Side-chain replacements in a minibinder against a Roadblock/LAMTOR2 protein

The starting design is a 78-residue minibinder that lays its first two helices and their connecting loop against a Roadblock/LAMTOR2 domain-containing protein from Nitrososphaerota. All structures and outcomes here are computed predictions, not laboratory measurements.

Target sequence: MGESKDDFLESFCKGVLEKDHFIRFAGISNHFGHLIATAYRKDLVPLMTHEETARYAVQAAIRAATRETFETKIGELQFSISRYGRLVRATIPIKSSGKNKFLLLLSFDVDAEADSIINKKILPYIAENKDYFM

Starting design: MNQKIAILHFLKQFLSRPEDVKKESQLDFYFAVVRELNKDNSLSKELIDSLEKSVKEIVKTGDKEKAKKLAEEVEKLI

On the binder's first helix, His9 rests on target Ala65 and Thr69, and Phe10 on target Phe32, Ala61 and Ile62. On its second, Phe29, Tyr30 and Val33 gather around target Val58. Below, residues belong to the binder unless marked as the target's. Each trial is compared with the working design, the best so far, which changes only when replacements are kept.

Trial 1. What does histidine in place of Gln13, on the first helix, do? Result: A predicted loss. Gln13 grazes target His31, Phe32, Ala65 and Glu68, while the variant cannot be placed reliably. A rigid ring may fit this spot poorly.

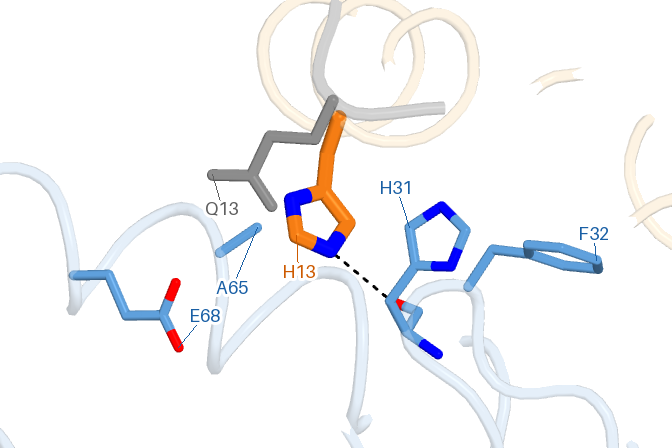
Histidine (orange) in place of Gln13 (gray), with target His31, Phe32, Ala65 and Glu68 (blue). Here and below, any dashes link polar atoms that lie close in one sampled model; the discussion ignores those that don't recur across predictions.

Trial 2. How do valine in place of Ile5 and leucine in place of Phe10, both on the first helix, fare? Result: The prediction is essentially unchanged. Neither residue at position 5 keeps a steady contact. Leu10 retains the ring's partners and adds target Ala65, so one hydrophobic side chain seems to stand in for another.

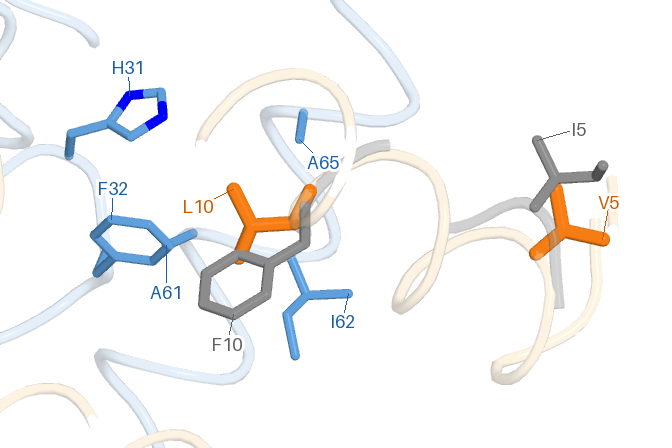
Valine at 5 and leucine at 10, with target Phe32, Ala61, Ile62 and Ala65.

Trial 3. What about leucine in place of Gln13, with tyrosine in place of Leu37 on the second helix? Result: Neither a predicted gain nor a loss. Leu13 only brushes target His31. Tyr37 keeps target Ile62 and also reaches target Arg63, without net benefit to the pair.

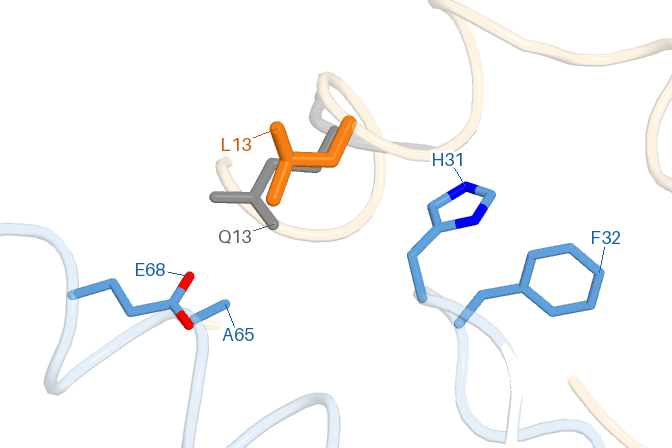
Leucine in place of Gln13, with target His31, Phe32, Ala65 and Glu68.

Trial 4. What follows from arginine in place of Asp20, in the loop, and alanine in place of Phe29? Result: A loss is predicted. Asp20 lay against target Phe32, and Phe29 covered target Ala54, Arg55 and Val58; the variant has no dependable pose. Either the charge reversal or the missing ring could be responsible.

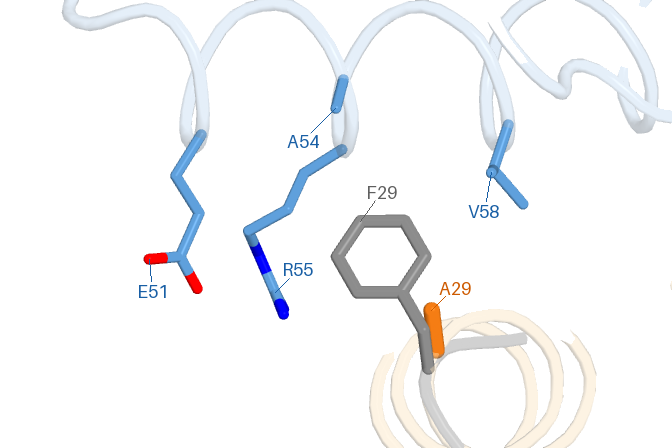
Alanine in place of Phe29, laid onto the earlier pose, with target Ala54, Arg55 and Val58.

Trial 5. Do asparagine in place of Ile5 and glutamine in place of Leu37 matter? Result: The prediction stays about level. Asn5 newly skims target Thr66, and Gln37 trades packing against target Ile62 for light contact there and with target Gln59. Both positions appear to tolerate an amide.

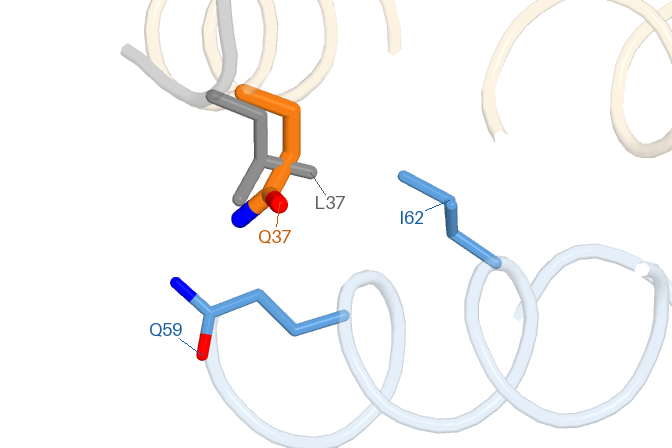
Glutamine in place of Leu37, with target Gln59 and Ile62.

Trial 6. What do proline in place of Ala6 and leucine in place of Phe14, on the first helix, bring? Result: A predicted gain, and both are kept. Pro6, like alanine, grazes target Ile62 and Thr66, and Leu14 stays against target Phe32. Val33 picks up target Arg55, while hydrogen bonds from Arg17 to target Asn100 and Gln26 to target His34 disappear. These contacts do not clearly explain the gain, and neither replacement can be credited alone.

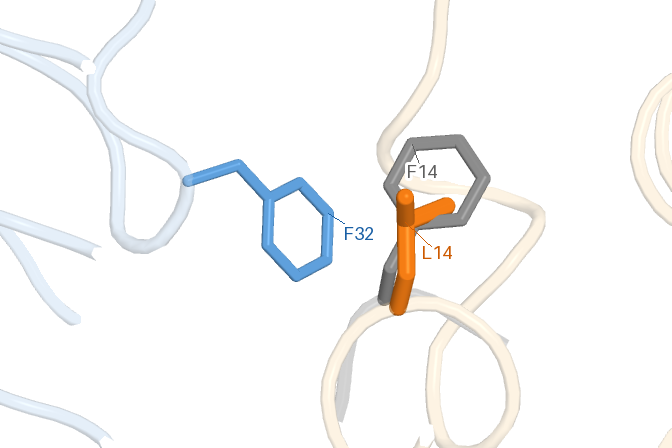
Leucine in place of Phe14, with target Phe32.

Trial 7. How does isoleucine in place of Phe10 compare? Result: It gives a predicted loss. Ile10 keeps target Phe32 and Ile62 but exchanges target Ala61 for Ala65. Despite new contacts elsewhere, His9 loses target Thr69, and Gln13 loses target Ala65 and its hydrogen bond to target Glu68. Branching beside the backbone may shift how the helix sits.

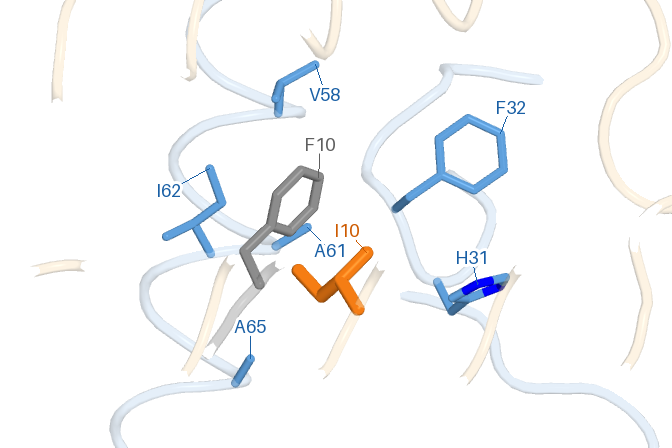
Isoleucine in place of Phe10, with target Phe32, Ala61, Ile62 and Ala65.

Trial 8. What happens with arginine in place of Gln13 and serine in place of Leu14? Result: A large predicted loss. In the working design, Gln13 hydrogen-bonds to target His31 and Glu68, and Leu14 leans on target Phe32. The variant's placement is uncertain; arginine may crowd the site, or serine may leave that ring uncovered.

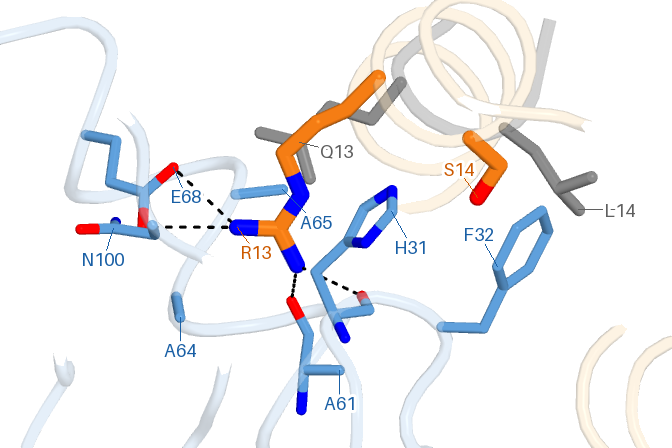
Arginine at 13 and serine at 14, with target His31, Phe32, Ala65 and Glu68.

Trial 9. What does threonine in place of Leu37 change? Result: The prediction shows a loss. Leu37 now sits against target Gln59 and Ile62, whereas Thr37 scarcely reaches the latter, although Arg17 and Gln26 regain their hydrogen bonds. Since glutamine was tolerated with light contact, threonine's short, branched shape, less suited to helices, may be the problem.

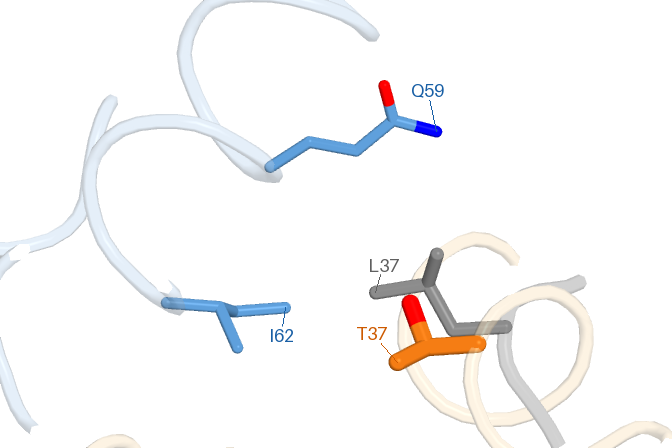
Threonine in place of Leu37, with target Gln59 and Ile62.

Trial 10. How does leucine in place of His9 fare? Result: This is a predicted loss. His9 now spans target Ala65, Thr66 and Thr69, and leucine misses the middle one. Gln13 loses target Ala65 and Glu68, and Leu14 loses target Phe32. A polar ring may suit the threonines better.

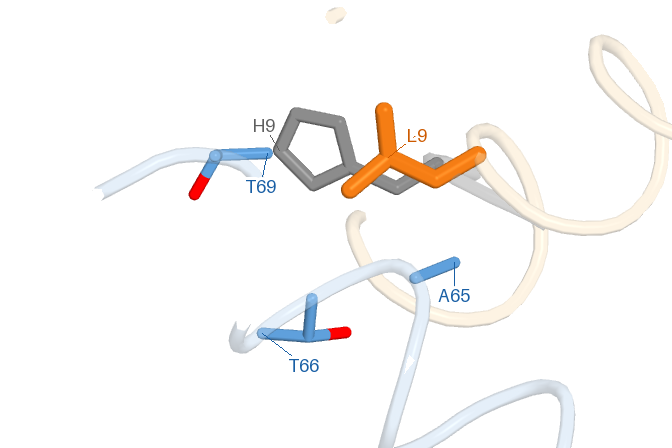
Leucine in place of His9, with target Ala65, Thr66 and Thr69.

Trial 11. What is the effect of tryptophan in place of Pro6? Result: The predicted loss is large. Proline lightly meets target Ile62 and Thr66, and no trustworthy pose emerges with tryptophan. There is probably too little room for its double ring.

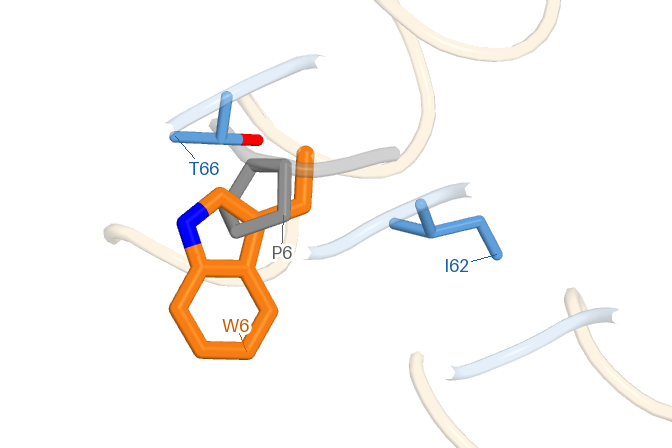
Tryptophan in place of Pro6, with target Ile62 and Thr66.

Trial 12. What does phenylalanine in place of His9 do? Result: It brings a predicted loss. Like leucine, it keeps target Ala65 and Thr69 but not Thr66, and Gln13 loses its hydrogen bond to target Glu68. An aromatic ring alone seems insufficient.

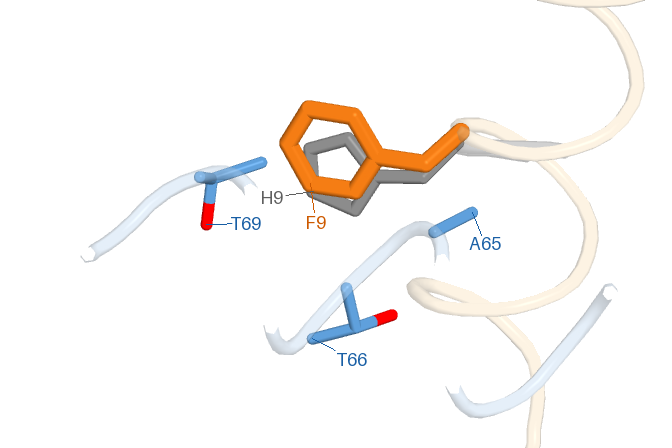
Phenylalanine in place of His9, with target Ala65, Thr66 and Thr69.

Trial 13. What about leucine in place of both Pro6 and Phe29? Result: A large loss is predicted, with no reliable pose. Leu6 may crowd target Ile62 and Thr66, or Leu29 may cover target Ala54, Arg55 and Val58 less well than the ring did. The effects cannot be separated.

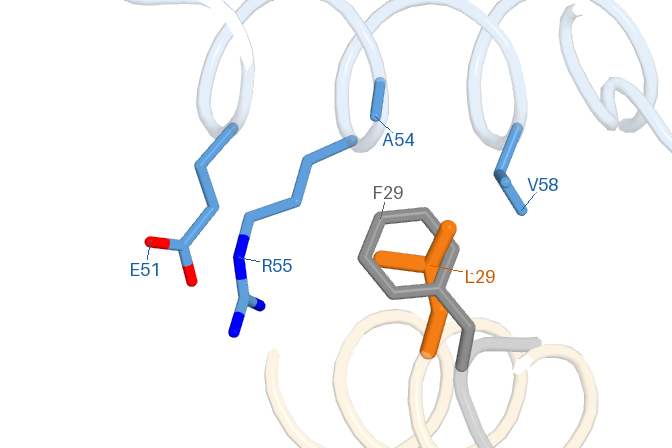
Leucine in place of Phe29, with target Glu51, Ala54, Arg55 and Val58.

Trial 14. How does asparagine in place of Gln13 compare? Result: A predicted gain, so Asn13 joins the working design. It rests against target His31 but gives up glutamine's hydrogen bonds to target His31 and Glu68 and its contact with target Ala65. The shorter amide may fit more easily, though the contacts do not explain the gain.

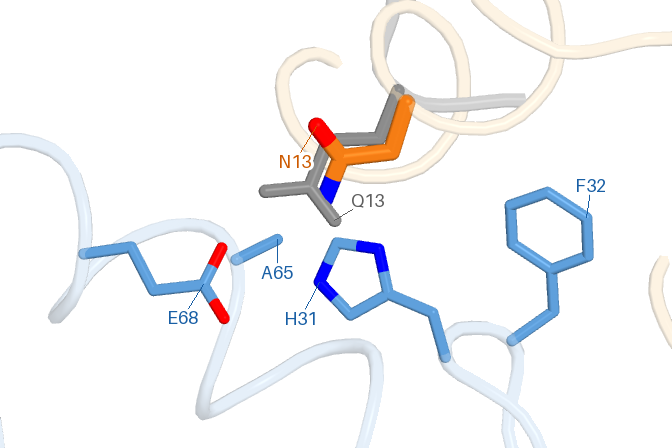
Asparagine in place of Gln13, with target His31, Phe32, Ala65 and Glu68.

Trial 15. What follows from serine in place of Tyr30? Result: It causes a large predicted loss. Tyrosine lies across target Phe32, His34 and Val58, while serine only skims the first and last. Pro6 and Asp20 also lose contacts, and new ones elsewhere do not compensate. The ring probably bridges the target's loop and helix.

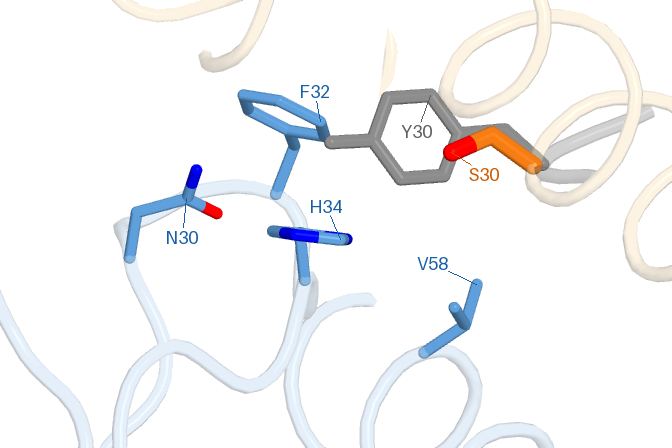
Serine in place of Tyr30, with target Asn30, Phe32, His34 and Val58.

Trial 16. What do leucine in place of Phe10 and leucine in place of Val21, in the loop, bring? Result: A large predicted loss. Both original residues touch target Phe32, and the variant cannot be positioned with confidence. Leu10 was tolerated in trial 2, which points toward Leu21, but the surrounding residues have since changed.

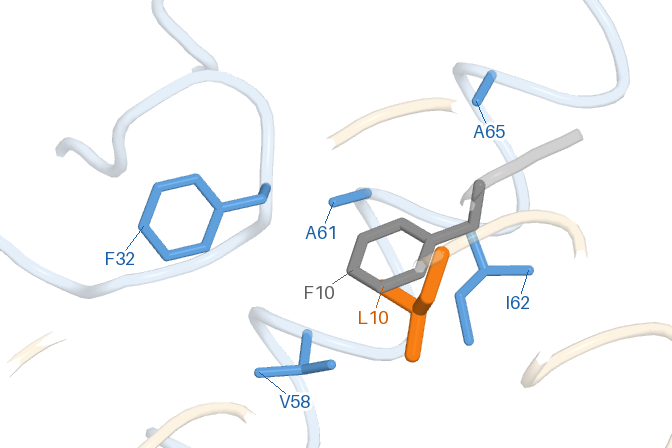
Leucine in place of Phe10, with target Phe32, Ala61 and Ile62.

Trial 17. What happens with glycine in place of Phe10? Result: A large gain is predicted, and Gly10 is kept. The ring's packing against target Phe32, Ala61 and Ile62 gives way to faint contact with target Ile62 and Ala65, and Pro6, Asp20 and Tyr30 shed contacts. However, Asn13 now meets target Ala65 and forms hydrogen bonds with target His31 that involve each residue's backbone. Removing the side chain may let the helix settle closer.

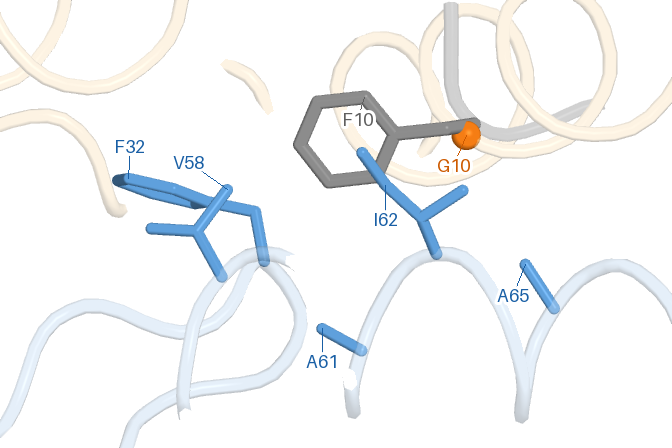
Glycine in place of Phe10, with target Phe32, Ala61, Ile62 and Ala65.

Trial 18. How does isoleucine in place of Gly10 fare? Result: The outcome is a large predicted loss. Glycine lies just within reach of target Ile62 and Ala65, and the variant finds no convincing pose. A branched side chain plausibly blocks that approach.

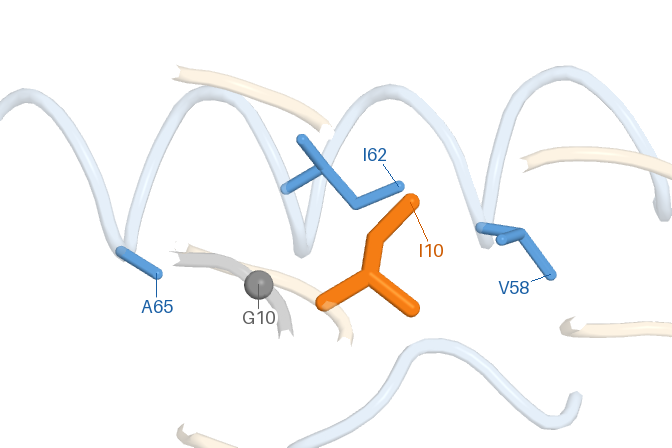
Isoleucine in place of Gly10, laid onto the earlier pose, with target Val58, Ile62 and Ala65.

The best design is that of trial 17, carrying Pro6, Gly10, Asn13 and Leu14. It shows a large predicted gain over the start, with a confidently modelled interface.

Final design: MNQKIPILHGLKNLLSRPEDVKKESQLDFYFAVVRELNKDNSLSKELIDSLEKSVKEIVKTGDKEKAKKLAEEVEKLI

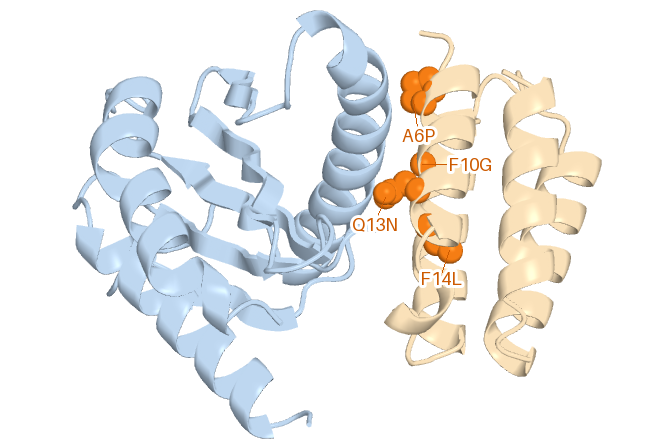
The final complex, with the target pale blue, the binder pale orange and side chains that differ from the start as orange spheres.

The predictions favor a first helix with little bulk facing target Ile62, Ala65 and Thr66: glycine at 10 and a small residue at 6, alongside histidine at 9. They favor a short amide at 13 for target His31 and a hydrophobic residue at 14 for target Phe32, though Pro6 and Leu14 were introduced only together. On the second helix, they favor tyrosine at 30 against target Phe32 and Val58 and, judging from paired replacements, phenylalanine at 29. Position 37 is more permissive.

They disfavor bulk at 6, leucine or phenylalanine at 9, isoleucine at 10, histidine at 13, serine at 30 and threonine at 37. Arginine at 13 or 20, serine at 14 and leucine at 21 also warrant caution, although each was tried only in a pair.